The binder covers a mostly helical surface of a sigma-70 family RNA polymerase sigma factor from Bacteroidota, where phenylalanine, leucine and isoleucine side chains lie among charged residues, many of them lysines. A 79-residue minibinder meets this surface with its first two helices.

Target sequence: MKIVKNGFSDYSDEELMLAIQHGEKPAFNELYARYSNKLYGYLLKMLWYNEVRAQDLLQDLFAKIITQPHLFDPQRSFKTWVYTIAANLCKNEFKRNDVRKGTLNGVDQFHSLSSNENLEKNFSESQFREALSQELKRLDEKHREVFVLKHIDGLSIKEISEITGANEGTVKSRLFYAIKKLADSLKMFEYALI

Starting binder: MTKEEFRKEMKELLAFAKLFYELKAAIPPNYTDEDIKNSVRDDAQSLFDGMIESTDFSEEDKKELNEELDEMVKEVLNR

Here is the predicted structure of the unmutated complex.
């Protein structure tokens, strides 16, 4: 059986990085297409939906990839490597701005989303997404990090352990805490599941 | 915490995970129903391990509850 590659869309992430390392800069466009939205979503959720900072850090991340491609070890996972960069950018941002207490960004001015009308039994997908977004803001960074990586971005416990530097047992405990906190806060949506 | 309280809370966590994957499935690339079920199955042991770590159960009770996990998952997925 013969495998034929047609353009960069058939390359693995690691093959794209090898191409970039050897001067084939257009391979970068394919990595950007694969990862820009996922990484932007990660940065947003970690930075309390500060769009300006999330866009700045996303730009910094991709600039690092294109200007310093040899920092990537091709025998390692690109996905784990790029998420480690994103996580480290967030950690540096927390240190600089002390954002652990949360920035409201004008989202909550005493007019909460928990009005009686918001408790209707026939919740829509958009109502759940908004409620989830608000509750993610209430989680501290370590618990939010593992939830976003596992359940939104689809990384494995082992990958998350590598990205965060926490052992797998700690990752599982953080994930349990995050899920329990969110489930308790979003309990009205469980009734929609029958 | 009693064993029955553990079973109830574990099933609530699994039901929440199922809800999350059902709502995620509306975003491309779309999950099938089987993709949702497999995602919940894949989460189950990690959620159990994280929850059981915070309990005072004996090692024998932990083993008993762990042996019941597949049935808890099946129950939730068949709702």
């Amino acid at each position: 059986m013969k495998i034929v590659k047609n353009g960069f869309s058939d390359y693995s992430d690691e093959e794209l990085m090898l191409a970039i390392q050897h001067g084939e800069k257009p391979a970068f466009n394919e990595l950007y297409a694969r990862y820009s939205n996922k990484l932007y979503g990660y940065l947003l959720k970690m930075l309390w939906y500060n769009e300006v900072r999330a866009q700045d850090l996303l730009q910094d991340l991709f600039a690092k990839i294109i200007t310093q491609p040899h920092l990537f070890d091709p025998q390692r996972s690109f996905k784990t490597w790029v998420y480690t960069i994103a996580a480290n950018l967030c950690k540096n941002e927390f240190k600089r701005n002390d954002v652990r207490k949360g920035t409201l960004n004008g989202v909550d001015q005493f007019h909460s989303l928990s009005s009686n009308e918001n408790l209707e039994k026939n919740f829509s997908e958009s109502q759940f997404r908004e409620a989830l977004s608000q509750e993610l803001k209430r989680l501290d960074e370590k618990h939010r990090e593992v939830f976003v990586l596992k359940h939104i971005d689809g990384l494995s416990i082992k990958e998350i352990s590598e990205i965060t530097g926490a052992n797998e047992g700690t990752v599982k405990s953080r994930l349990f805490y995050a899920i329990k906190k969110l489930a308790d806060s979003l309990k009205m949506f469980e009734y929609a599941l029958i | 915490m009693t064993k029955e309280e553990f079973r109830k809370e574990m099933k609530e966590l699994l039901a929440f995970a199922k809800l999350f994957y059902e709502l995620k499935a509306a975003i491309p690339p779309n999950y099938t129903d089987e993709d949702i079920k497999n995602s919940v199955r894949d989460d189950a042991q990690s959620l159990f391990d994280g929850m059981i770590e915070s309990t005072d159960f004996s090692e024998e009770d932990k083993k008993e509850l762990n042996e019941e996990l597949d049935e808890m998952v099946k129950e939730v997925l068949n709702r």

Every structure and binding effect described here is computed, not measured. Substitutions are always in the binder, and residues numbered above 79 always belong to the target.

## Trial 1: S46R

Binder S46, in helix 2, rests against target I157. Should S46R be considered a gain-of-binding variant?

No, it is predicted to lose binding heavily. No reliable complex emerges, perhaps because arginine is too long for the site and brings positive charge near target K150 and K172.

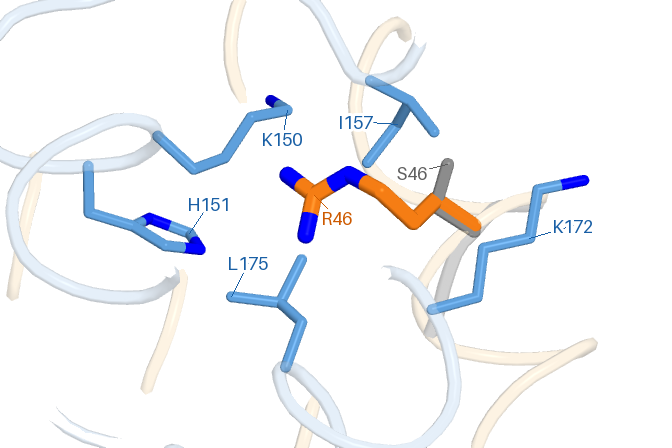
S46R laid onto the earlier pose, with the old side chain gray, the new one orange and target residues, including K150, I157 and K172, blue. Only one of the repeated predictions is pictured each time, with dashes for its possible hydrogen bonds; a bond that most other predictions lack is treated as absent in the text.

## Trial 2: S46A

The same serine beside target I157 becomes alanine. Does the S46A variant bind less well than the starting design?

No, it is predicted to bind better, and S46A is carried forward. Alanine keeps the I157 contact, and binder D43 now lies against target H151. A small side chain without a hydroxyl probably suits the nonpolar isoleucine.

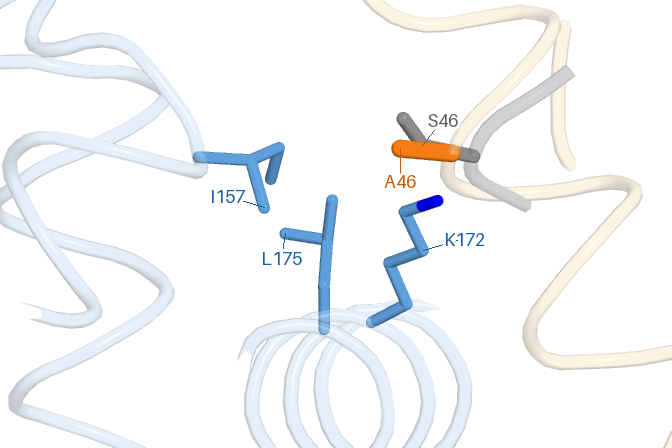
S46A with target I157, K172 and L175.

## Trial 3: K24F/L47R/G50A

Binder K24 hydrogen-bonds to the backbone of target I152, L47 contacts L175 and I179, and G50 grazes K172, S173 and F176. Does K24F/L47R/G50A improve or worsen binding?

It greatly worsens predicted binding, leaving no dependable pose. Arginine among the nonpolar neighbours of position 47 is a plausible cause, though its effect is not isolated.

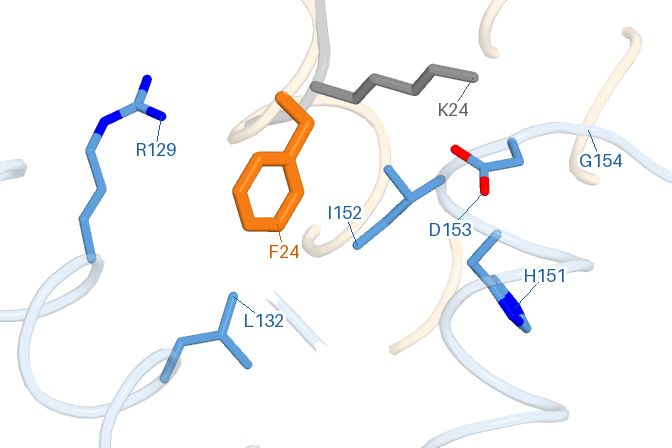
K24F laid onto the earlier pose, near target R129, H151 and I152.

## Trial 4: E9L/L23E/K24M

In helix 1, E9 forms a salt bridge with target K180, L23 touches F128 and R129, and K24 bonds to the I152 backbone. Does E9L/L23E/K24M favour binding or disfavour it?

Neither, the prediction suggests, and it is not kept. In a shifted pose, L9 leans on K180, E23 meets F128 and the like-charged E125, and M24 reaches target K45, W48 and Y49. New packing may offset the lost polar bonds.

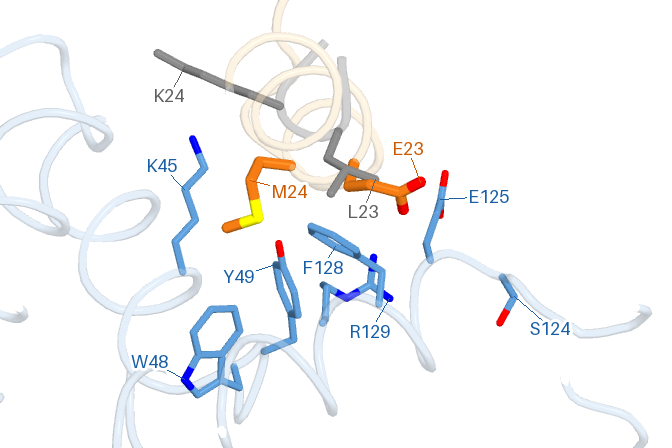
L23E/K24M with target K45, W48, Y49, E125 and F128.

## Trial 5: I27Q/P28E/P29G

Binder I27 and P28 end helix 1 and P29 lies in the following loop, all without lasting target contact in the best design so far. Should I27Q/P28E/P29G count as a gain-of-binding variant?

Yes, it gains predicted binding, and all three substitutions are carried forward with S46A. Q27 only brushes target R129, so contacts do not explain the gain. The end of the helix may settle more easily.

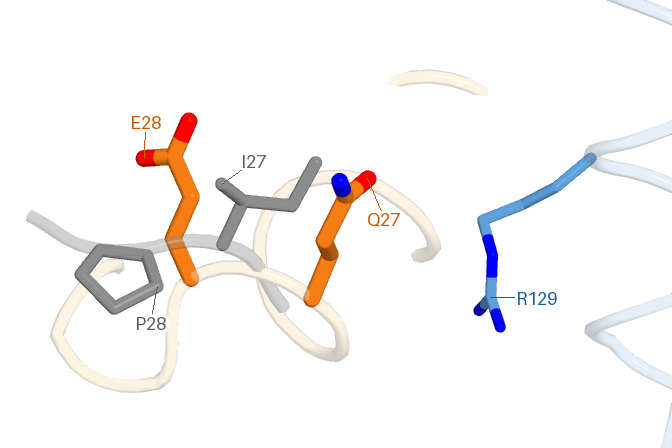
I27Q/P28E with target R129.

## Trial 6: F16R/F20Y/L23K

Along helix 1, F16 nestles among target F128, L182, A183 and L186. F20 meets L132, F147, H151 and I152, while L23 meets E125, F128 and L193. Does F16R/F20Y/L23K bind less well than the best design so far?

Yes, far less well by prediction, with no credible placement. Together the substitutions probably put too much charge and polarity against a largely hydrophobic patch.

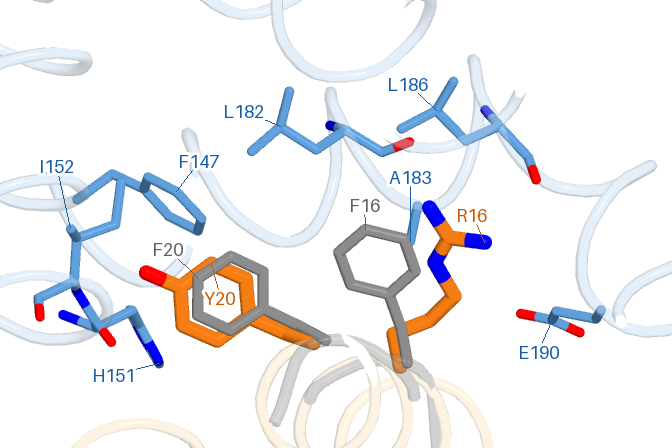
F16R/F20Y laid onto the earlier pose, near target F147, H151, L182 and L186.

## Trial 7: L13E/A46R/L47I

Binder L13, in helix 1, lies against target F176, I179 and K180, while A46 touches I157 and L47 touches I179. Can you tell whether L13E/A46R/L47I improves or worsens binding?

It worsens computed binding sharply. The binder sits differently, with E13 paired to target R129 near E125, and positions 46 and 47 lose steady contact. Charging two nonpolar contact sites likely disfavours the original pose.

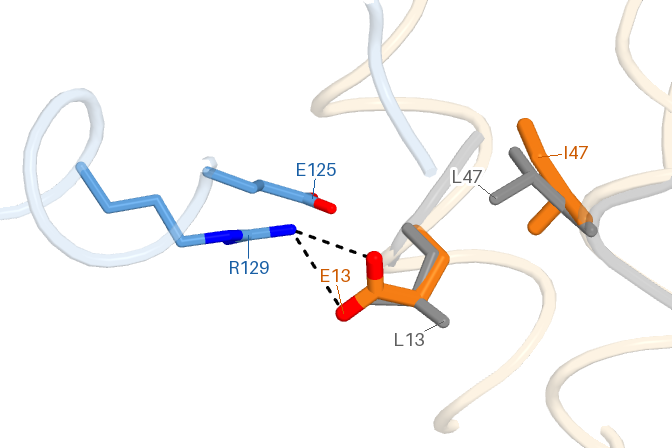
L13E/L47I with target E125 and R129, the old binder laid onto the new pose.

## Trial 8: E9S/D42N/L47F

Binder E9 pairs with target K180, while in helix 2, D42 skims K150 and L47 contacts I179. Does E9S/D42N/L47F favour binding or disfavour it?

The prediction strongly disfavours it. F47 reaches both H151 and I179, but S9 and N42 make no lasting contact. Losing two acids near target lysines, fitting in a bulky ring, or both could be responsible.

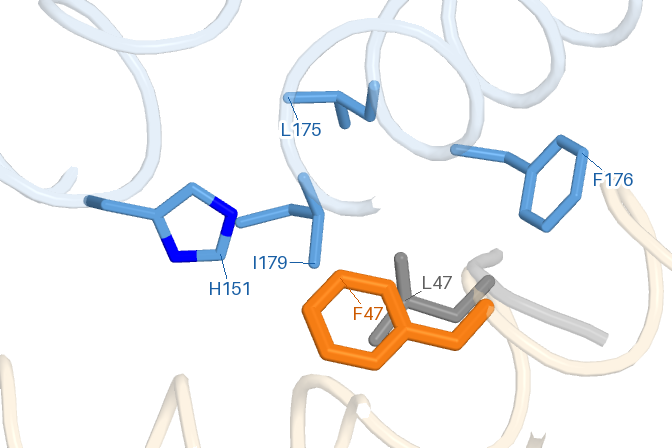
L47F with target H151, L175, F176 and I179.

## Trial 9: D43K/Q45K/L47I

In helix 2, D43 forms a salt bridge with target K150 and a hydrogen bond with H151. Q45 has no regular partner, and L47 touches I179. Is D43K/Q45K/L47I a gain-of-binding variant?

No, the predicted loss is large, and the binder cannot be placed reliably. Reversing the charge opposite K150 is the likeliest reason, though D43K is not tested alone.

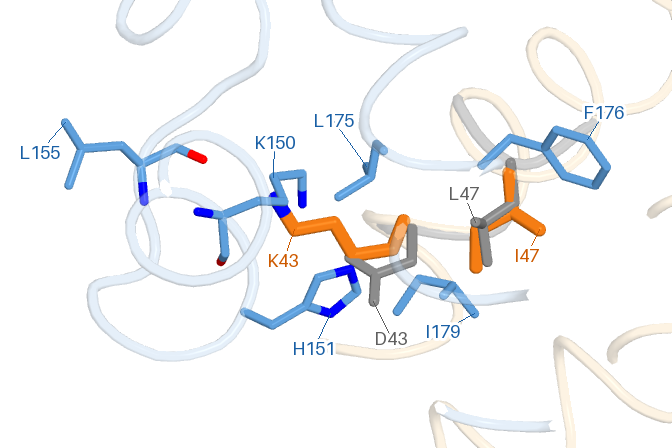
D43K/L47I laid onto the earlier pose, near target K150, H151 and I179.

## Trial 10: G50A

Binder G50, in helix 2, only just reaches target K172, S173 and F176. Does the G50A variant bind less well than the best design so far?

No, it is predicted to bind about as well, and glycine stays. The added methyl meets K172 and F176, while binder F20 takes over from F16 against F128 and L182 and leaves I152. There appears to be room for a methyl, but no net benefit.

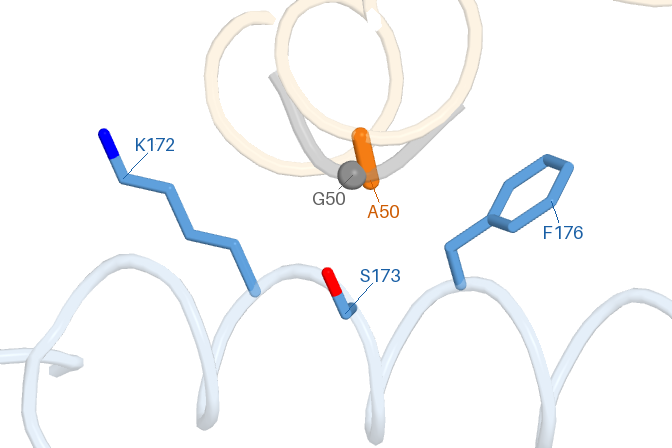
G50A with target K172, S173 and F176.

## Trial 11: L13K/L19Q/G50E

Binder L13 contacts target F176, I179 and K180. L19, further along helix 1, contacts F128, E190 and L193, and G50 lies close to F176. Does L13K/L19Q/G50E improve or worsen binding?

It makes modelled binding much worse, and no convincing complex forms. Trading two leucines for polar residues while adding a charged side chain at position 50 probably disrupts packing.

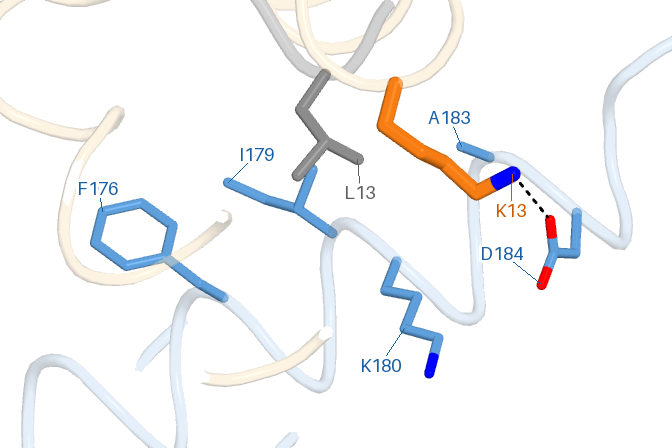
L13K with target F176, I179 and K180.

## Trial 12: L13R

Only the binder leucine against target F176, I179 and K180 changes here. Does L13R favour binding or disfavour it?

It strongly disfavours predicted binding. The binder adopts another pose, with R13 salt-bridged to target E125 near R129. The original site seems to need a nonpolar side chain, which also fits the trials containing L13E and L13K.

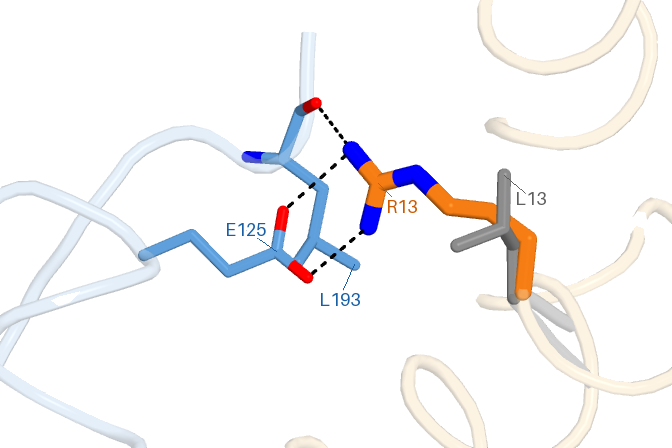
L13R with target E125 and L193, the old binder laid onto the new pose.

## Trial 13: A26K

Binder A26, late in helix 1, makes glancing contact with target E125. Should A26K be considered a gain-of-binding variant?

No, its predicted effect is neutral, and it is not kept. Lysine lies along E125 without forming a salt bridge, and binder L19 loses touch with F128. This peripheral position probably contributes little.

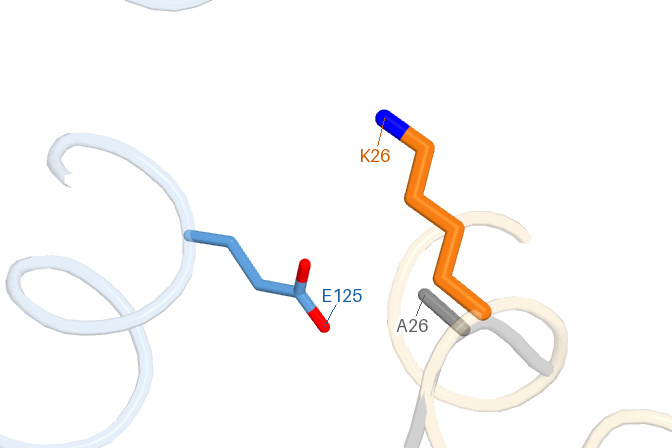
A26K with target E125.

## Trial 14: L13R/L23G/D43K

Binder L13 sits by target F176 and I179, L23 by F128 and L193, and D43 by K150 and H151. Does L13R/L23G/D43K bind less well than the best design so far?

Yes, predicted binding is far weaker. In a different pose, R13 meets F128 and M188, while G23 and K43 make only faint contacts. L13R alone causes a large loss and may suffice to explain this one.

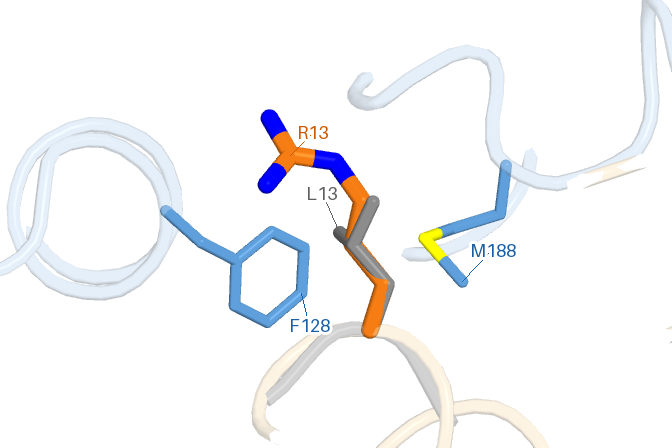
L13R with target F128 and M188, the old binder laid onto the new pose.

## Trial 15: L19G

Binder L19 rests on target F128, E190 and L193. Can you tell whether L19G improves or worsens binding?

Neither; the prediction looks neutral, and leucine stays. Glycine retains only a light touch on L193, suggesting that the leucine's contacts are dispensable.

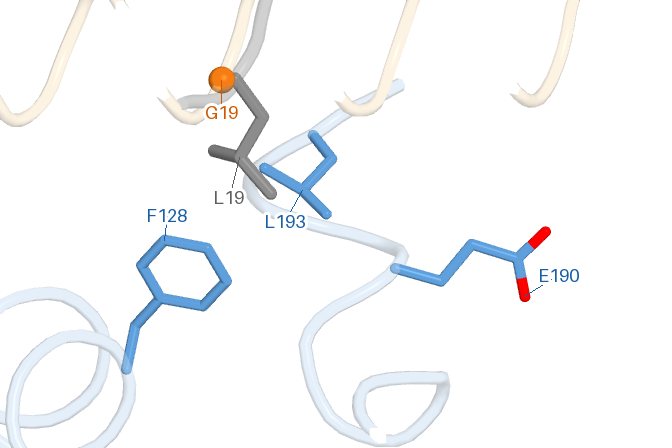
L19G with target F128, E190 and L193.

## Trial 16: L47I

Binder L47 presses against target I179. Does L47I favour binding or disfavour it?

Neither, it seems from the prediction, and it is not adopted. Isoleucine keeps the I179 contact, although binder Y21 loses its hydrogen bond to H151. A similar hydrophobic residue apparently serves, so the losses in trials 7 and 9 more likely stem from the accompanying substitutions.

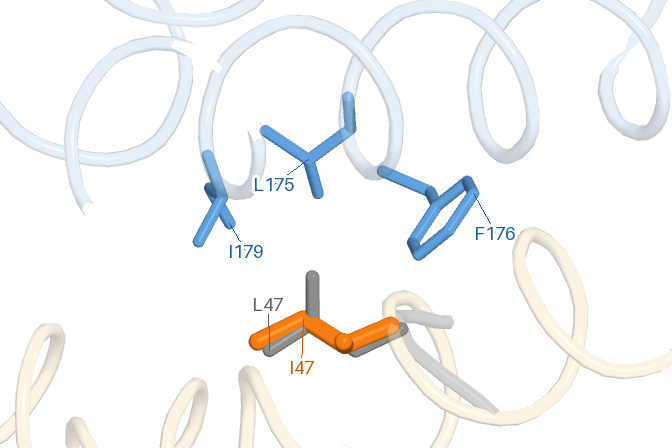
L47I with target L175, F176 and I179.

## Trial 17: L23E

Binder L23 touches target E125, F128 and L193. Should L23E count as a gain-of-binding variant?

No, computed binding is about the same, and leucine stays. Glutamate still lies against F128, perhaps using its carbon stem while its charge faces water.

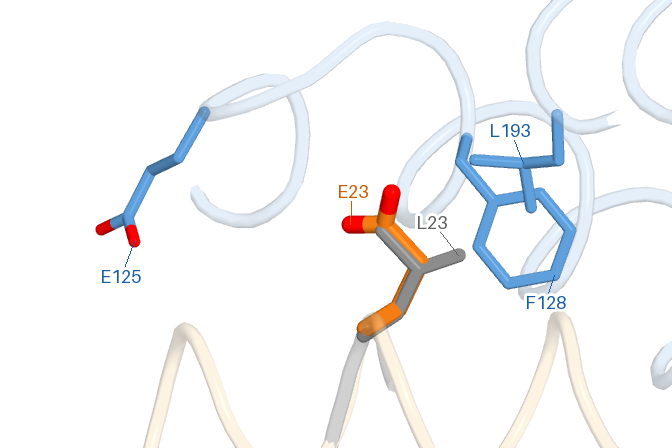
L23E with target E125, F128 and L193.

## What this target wants

The best design overall carries S46A/I27Q/P28E/P29G. It is predicted to bind far better than the starting design, with a confidently modelled interface.

Final binder: MTKEEFRKEMKELLAFAKLFYELKAAQEGNYTDEDIKNSVRDDAQALFDGMIESTDFSEEDKKELNEELDEMVKEVLNR

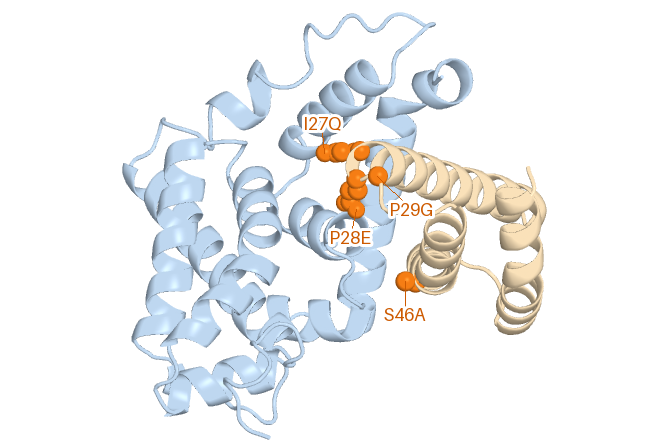
The final complex, with the target pale blue, the binder pale orange and side chains that differ from the start as orange spheres.

The predictions favour a hydrophobic face on binder helix 1. The clearest case is L13, against target F176 and I179, where every variant carrying a charge fares much worse. F16 and F20 appear to anchor the neighbouring nonpolar patch, though they change only in a combined trial. Positions 19, 23 and 26 are more forgiving, and the Q27, E28 and G29 combination is favoured at the helix end despite scant contact.

On helix 2, the predictions favour a small nonpolar residue at 46 against target I157, leucine or isoleucine at 47 against I179, and glycine or alanine at 50. Binder E9, D43 and D49 pair with target K180, K150 and K172, respectively, and seem worth keeping acidic, although no trial isolates them. Avoid arginine at 13 or 46 above all and, on the weaker evidence of combined substitutions, positive charge at 16, 43 or 47.